# Fitting a nanobody to a winged helix-turn-helix regulator

A surface that mixes greasy and charged side chains poses an awkward chemical problem: a binder must cover the nonpolar parts without stranding polar groups away from water. The site on this bacterial winged helix-turn-helix transcriptional regulator is such a mixture, spread mostly across helices and loops.

Target: MKTRENNTPALTREALESAAHCLRTLAHPIRLQIVALLLSDELTVGDLASACQVTPAAASTHLGLMKDRGILRAERRGREVYYLVDETAVSGIIDCLRNRFGQK

Starting nanobody: QVQLQESGGGLVQAGGSLRLSCAASGSISRILTMGWYRQAPGKQRELVAHSLIGGTERYADSVKGRFTISRDNAKNTVYLQMNSLKPEDTAVYYCNARPLIGLGEFDEYWGQGTQVTVSS

Predicted structure:
Amino acid sequence: MKTRENNTPALTREALESAAHCLRTLAHPIRLQIVALLLSDELTVGDLASACQVTPAAASTHLGLMKDRGILRAERRGREVYYLVDETAVSGIIDCLRNRFGQK
Amino acid sequence: QVQLQESGGGLVQAGGSLRLSCAASGSISRILTMGWYRQAPGKQRELVAHSLIGGTERYADSVKGRFTISRDNAKNTVYLQMNSLKPEDTAVYYCNARPLIGLGEFDEYWGQGTQVTVSS
Repeated sequence: MKTRENNTPALTREALESAAHCLRTLAHPIRLQIVALLLSDELTVGDLASACQVTPAAASTHLGLMKDRGILRAERRGREVYYLVDETAVSGIIDCLRNRFGQK
Repeated sequence: QVQLQESGGGLVQAGGSLRLSCAASGSISRILTMGWYRQAPGKQRELVAHSLIGGTERYADSVKGRFTISRDNAKNTVYLQMNSLKPEDTAVYYCNARPLIGLGEFDEYWGQGTQVTVSS
């Protein structure tokens, strides 16, 4: 019988499967850039496409994928659709990447 | 570094028009947001208009319909056409730019300001 030390939350099998799904969904340079931008500002599909240097169609495909997989949610504001980060782990993941791979 | 050079301010009678320009120069690749803020004496600096890299434009409610922002990404220049000017538009107008410096990181730069004075 094992006991936890230091009250560290346990990673159940279900939690590991959820984490792996989230990481697989984020495993693309453009999707990582999109979520980093969305953590900092409210941007339209067109603004994200221009910032990431991809077509609006490609940006929309990445956004739709991340929405379908629970990373983002969509919010209609007038005639525009805005995507918001809905997965709470994303900010921590982006911070980790900045710390490991960021240039000073 | 980025330097912002503003031009186009001055004195104008109410109902008149002015056109402000702001050119960004220096070693930057892309600017997410360029725009204008203003500050009247004794007041806080407030947003007037932003133009985002993808074409989105945002305006303060007090200037909608009277002011038009436009942006030339190739020249890193933003313009503010100010029509139907009112005495309450009197302020120092500051250019603001937010260039991308990383994945989703930004710097922020301000111009020196240009005075716009609207007399009645």

All structures and outcomes here are computational predictions, presumably reasonable guesses but not measured results. Numbering runs sequentially along each chain, without an antibody scheme. Each candidate alters the template, the best nanobody so far, and its changes are kept only if it replaces that template.

1. In CDR1, Leu32, which rests against target Leu43, changes to Phe, and CDR3's Ile101, with no steady contact, to Thr. The calculation favors the pair, making it the template. Phe32 reaches both Leu43 and Ala51 on the target, while Thr101 stays uninvolved. Wider nonpolar coverage may offset the loss of polar links to target Thr44, Asp41 and Ser40.

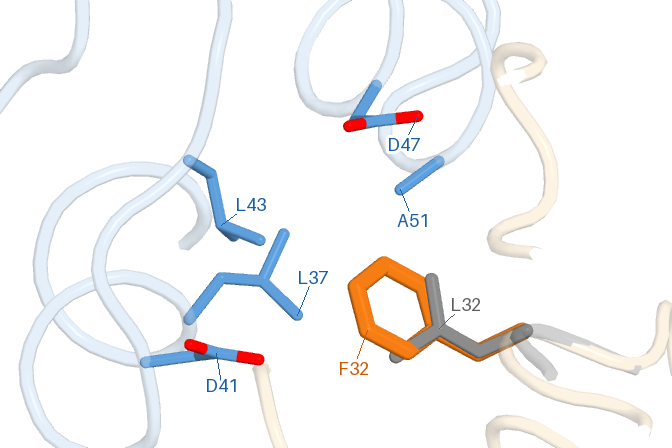
Leu32 to Phe near target Leu43 and Ala51, with the old side chain gray, the new one orange and target residues blue. Here and below, any dashes link polar atoms that lie close in one sampled model; the description keeps to bonds found in a majority of the models.

2. Gly54 changes to Asp and Gly55 to Asn, where both CDR2 glycines hydrogen-bond through their backbones to target Asp47. The candidate comes out far behind in the prediction, with no reliable pose. Side chains may strain this turn, and Asp54 would bring like charges together.

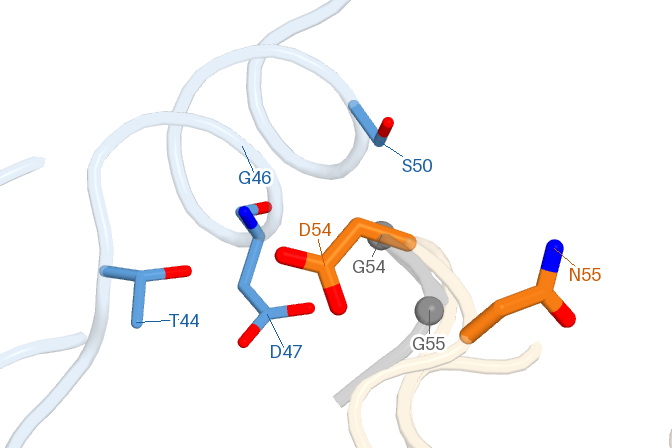
Gly54 to Asp and Gly55 to Asn, overlaid on the template's pose near target Asp47 and Ser50.

3. Ile53, lying against target Ser50 and Ala51, changes to Phe, and Thr56, hydrogen-bonded to target Asp47, to Trp. By the model, binding is much less likely. No trustworthy arrangement emerges; the rings may be too bulky, and the threonine hydroxyl is gone.

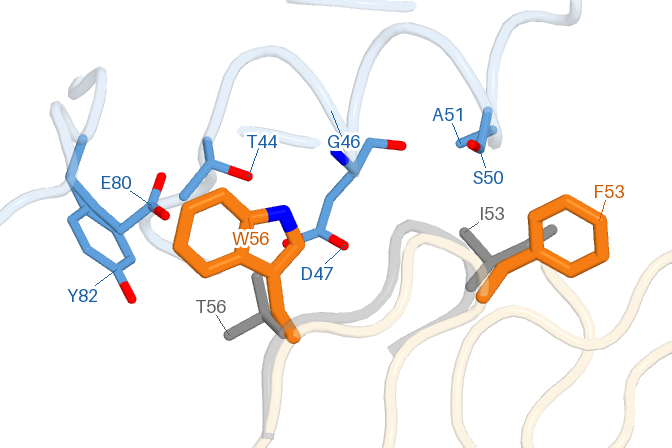
Ile53 to Phe and Thr56 to Trp, overlaid on the template's pose near target Asp47, Ser50 and Ala51.

4. In CDR3, Leu103 changes to Pro and Glu105 to Ser. The leucine nestles among target Leu32, Gln33, Ala36 and Ile94, while the glutamate forms a salt bridge with target Arg98. The calculation strongly disfavors this candidate and cannot place it confidently. Giving up both nonpolar packing and a charge pair is a plausible cause.

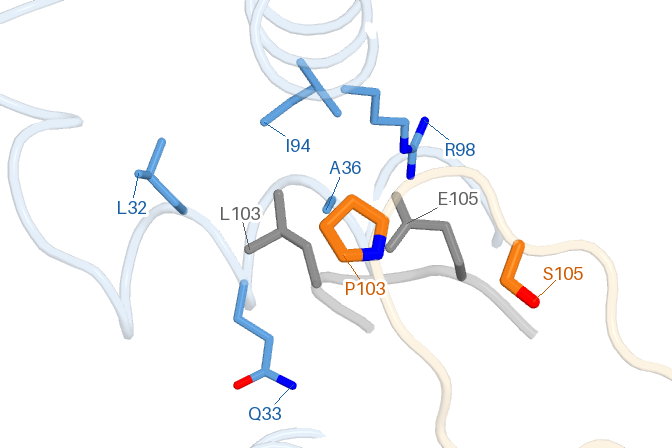
Leu103 to Pro and Glu105 to Ser, overlaid on the template's pose near target Ala36, Ile94 and Arg98.

5. Arg30 changes to Ile and Glu57 to Thr. The arginine hydrogen-bonds to the backbone of target Ser50 and Ala51 and leans on Ala51 and Gln53; the glutamate has no steady partner. The modelled interaction gets stronger, and this becomes the template. Ile30 keeps only Gln53, and Thr57 makes no lasting contact. Elsewhere, nanobody Leu100 loosens from target Ala51, and Leu103 gains a backbone hydrogen bond to target Arg98. The benefit may therefore be indirect.

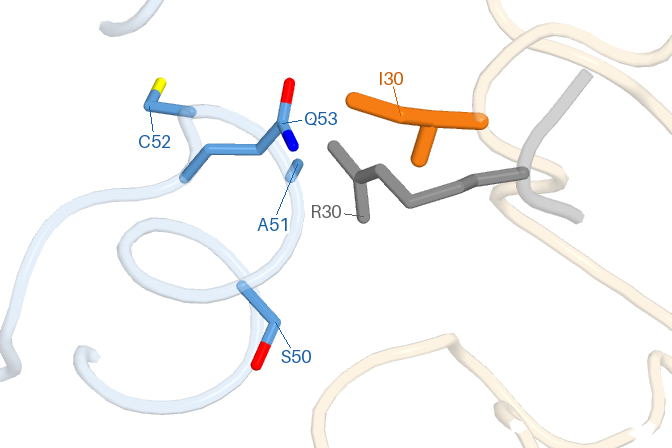
Arg30 to Ile beside target Ser50, Ala51 and Gln53.

6. Gly102, whose backbone bonds to target Gln33, changes to Gln, and Leu103 to Trp. That leucine now sits in a pocket of target Leu32, Gln33, Ala36, Ile94, Leu97 and Arg98. The prediction puts this candidate far behind. Gln102 only grazes the target's Gly102, and Trp103 keeps most pocket contacts but loses Arg98. The loop probably shifts, and a new bond from nanobody Gly104 to target Ser40 does not compensate.

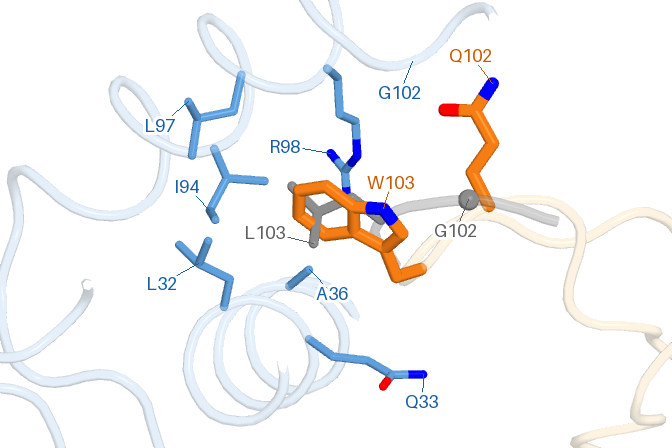
Gly102 to Gln and Leu103 to Trp among target Gln33, Ala36, Ile94 and Arg98.

7. The same Gln33-bonded Gly102 changes to Asn, and the pocket's Leu103 to Ile. The modelled interaction gets much weaker. Asn102 bonds to the backbone of target Gln103 instead. Ile103 keeps the backbone bond to target Arg98 but packs only against Ala36, and nanobody Arg58 loses its bond to target Glu42. Leucine's shape may matter as much as its greasiness.

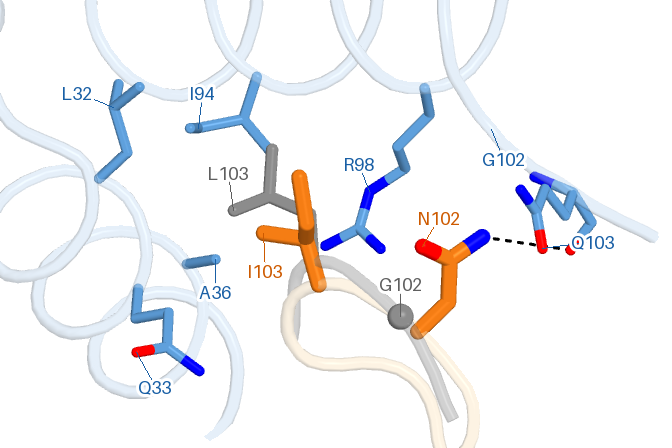
Gly102 to Asn and Leu103 to Ile near target Ala36, Arg98 and Gln103.

8. Pro99 changes to Val and Glu108 to Asp, at CDR3 positions with no steady target contact. This candidate is more likely to bind, by the model, and takes over as template. Neither new residue engages the target, so contacts do not explain the gain; the loop may simply settle more easily.

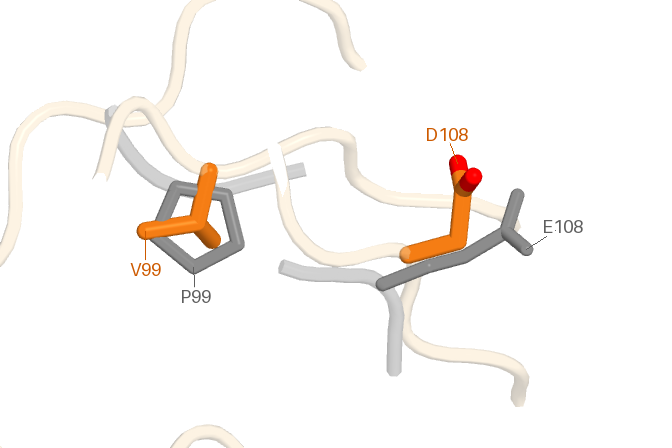
Pro99 to Val and Glu108 to Asp, with no target residue close enough to draw.

9. Thr56, bonded to target Asp47, changes to Tyr, and Phe106, resting on target Leu37, to Met. The pair is heavily disfavored by the calculation, and its placement is uncertain. Tyrosine's hydroxyl probably sits too far out to replace threonine's, while methionine lacks the flat ring.

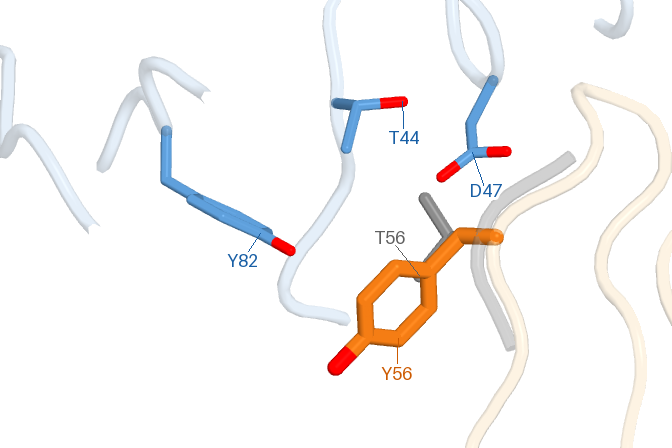
Thr56 to Tyr near target Thr44, Asp47 and Tyr82.

10. Leu52, which lies against target Asp47, changes to Ser, as does Leu100, which only brushes target Gln33, Leu37 and Ala51. Binding becomes far less likely in the model, with no dependable pose. Small polar side chains may leave gaps or give the loops less support.

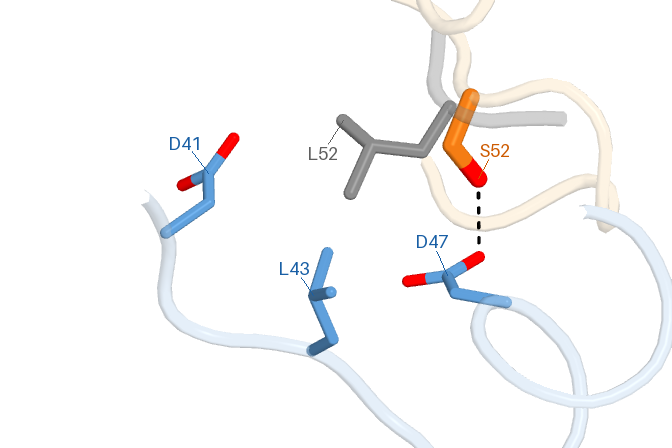
Leu52 to Ser near target Asp41, Leu43 and Asp47.

11. Gly54, backbone-bonded to target Asp47, changes to Lys, and the pocket's Leu103 to Trp. The candidate falls far behind in the prediction and finds no convincing fit. Lysine could complement Asp47 in charge, so crowding at either position seems a likelier explanation.

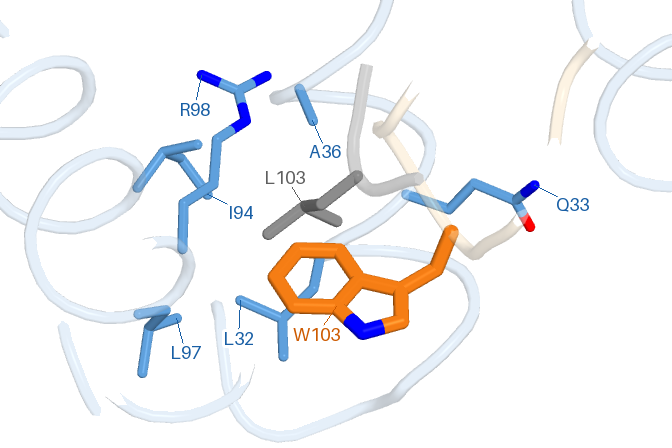
Leu103 to Trp among target Leu32, Ala36, Ile94 and Leu97.

12. Ile53, against target Ser50 and Ala51, changes to His, and Phe106, against target Leu37, to Arg. The modelled interaction weakens sharply. His53 hydrogen-bonds to Ser50, and target Asp41 pairs with Arg106 and touches Phe32. However, nanobody Arg58 loses its salt bridge to Asp41, and Gly54 and Gly55 release target Asp47. The new polar links apparently cannot replace the old packing and bonds.

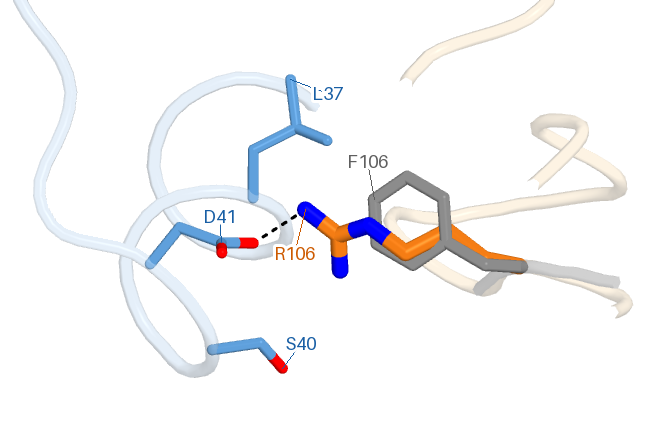
Phe106 to Arg near target Leu37, Ser40 and Asp41.

13. Arg58, which pairs with target Asp41 and bonds to the backbone of target Glu42, changes to Lys, and the lightly touching Leu100 to Ile. The calculation disfavors this candidate. Ile100 brushes the same residues as before, but Lys58 has no steady contact, and the nanobody's Arg98 takes up Asp41. Arginine's reach and forked tip probably matter at 58, beyond charge alone.

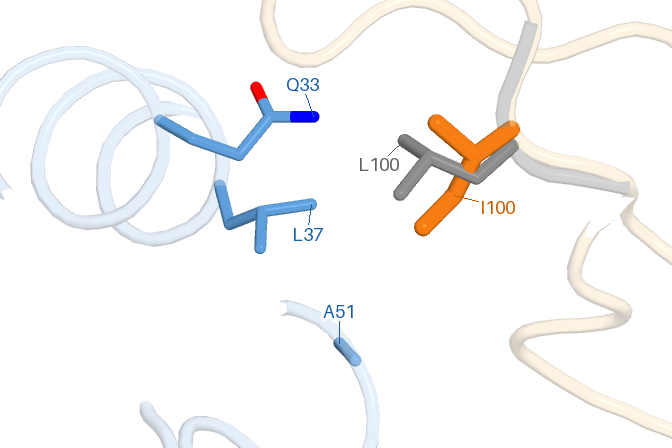
Leu100 to Ile near target Gln33, Leu37 and Ala51.

14. Gly54 changes to Phe and Gly104 to Met; their backbones bond to target Asp47 and Gln33, respectively. By the model, this candidate is far less likely to bind, and its pose is unresolved. Such close backbone approaches may leave little room for side chains.

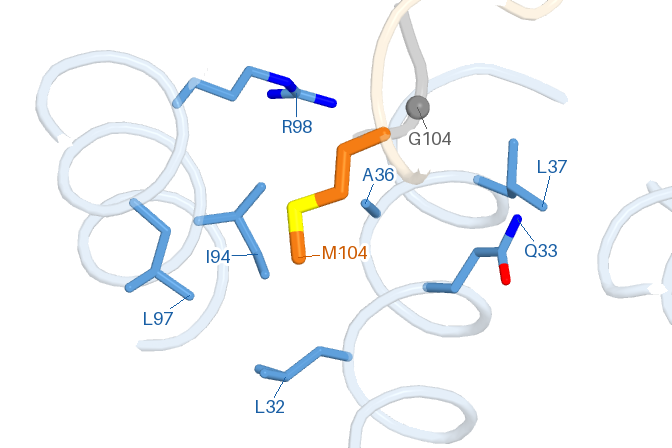
Gly104 to Met near target Gln33, Ala36 and Leu37.

15. Leu52, against target Asp47, changes to Phe, and Gly104, bonded to target Gln33, to Asp. The prediction leaves the pair far behind, without a credible pose. Position 52 may need leucine's particular size, or position 104 glycine's flexibility.

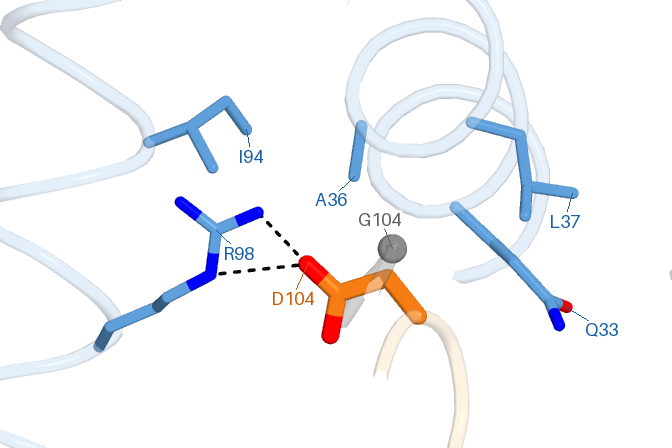
Gly104 to Asp near target Gln33, Leu37 and Arg98.

16. Thr56, hydrogen-bonded to target Asp47, changes to Ile, and the pocket's Leu103 to Ala. The calculation is strongly against it and offers no secure placement. Isoleucine lacks the hydroxyl, and alanine would presumably leave the pocket largely empty.

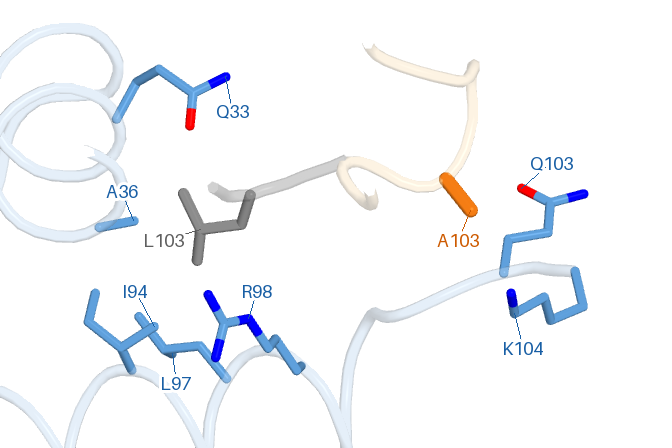
Leu103 to Ala, overlaid on the template's pose near target Ala36, Ile94 and Leu97.

17. Arg58, linked to target Asp41 and Glu42, changes to Phe, and Phe106, on target Leu37, to Ser. The modelled interaction gets far weaker. Neither replacement holds a steady contact. Nanobody Phe32 and Arg98 engage Asp41, but that seems too little to make up for both losses.

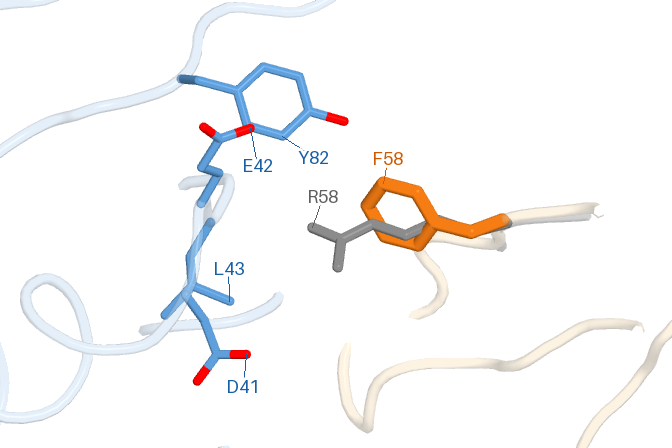
Arg58 to Phe near target Asp41, Glu42 and Leu43.

18. Gly54, backbone-bonded to target Asp47, changes to Thr, and the pocket's Leu103 to Lys. This candidate comes out far behind in the prediction, with no reliable pose. Threonine may strain the turn, while lysine would put positive charge in a mostly nonpolar pocket beside target Arg98.

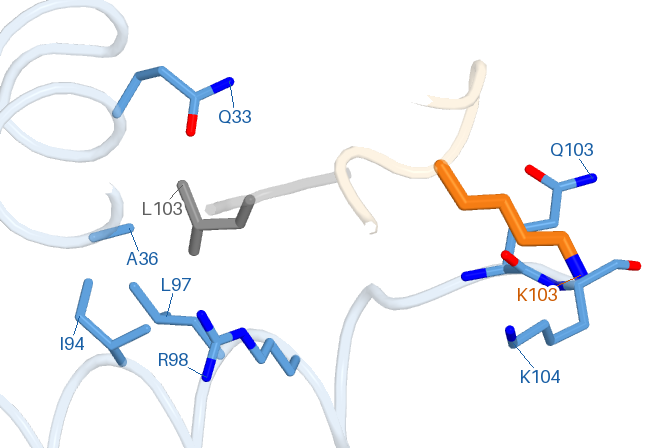
Leu103 to Lys, overlaid on the template's pose near target Ile94, Leu97 and Arg98.

The best design is candidate 8, which has a confidently modelled interface and is predicted to be far ahead of the start. It carries Arg30 to Ile, Leu32 to Phe, Glu57 to Thr, Pro99 to Val, Ile101 to Thr and Glu108 to Asp.

Final nanobody: QVQLQESGGGLVQAGGSLRLSCAASGSISIIFTMGWYRQAPGKQRELVAHSLIGGTTRYADSVKGRFTISRDNAKNTVYLQMNSLKPEDTAVYYCNARVLTGLGEFDDYWGQGTQVTVSS

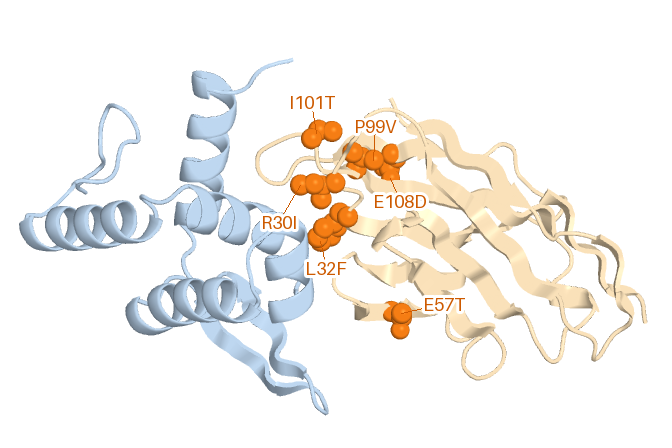
The final complex, with the target pale blue, the nanobody pale orange and changed side chains as orange spheres.

Every change came paired with another, so individual preferences remain inferences. In CDR3, the predictions favor Leu103 in the pocket around target Ala36, Ile94 and Leu97, flanked by glycines whose backbones bond to target Gln33. They also favor keeping acidic Glu105 against target Arg98 and aromatic Phe106 on target Leu37.

In CDR2, the favored arrangement surrounds target Asp47 with Leu52, the backbones of Gly54 and Gly55, and the hydroxyl of Thr56. Ile53 covers target Ser50 and Ala51, and Arg58 holds target Asp41 and Glu42. In CDR1, nonpolar Ile30 meets target Gln53, and Phe32 spans target Leu43 and Ala51.

The predictions argue against adding side chains to those glycines, reshaping Leu103, removing Arg58, or trading nonpolar packing for new polar links. The modelled gains come from CDR1 and from positions without steady contacts, with the central CDR2 and CDR3 residues left in place.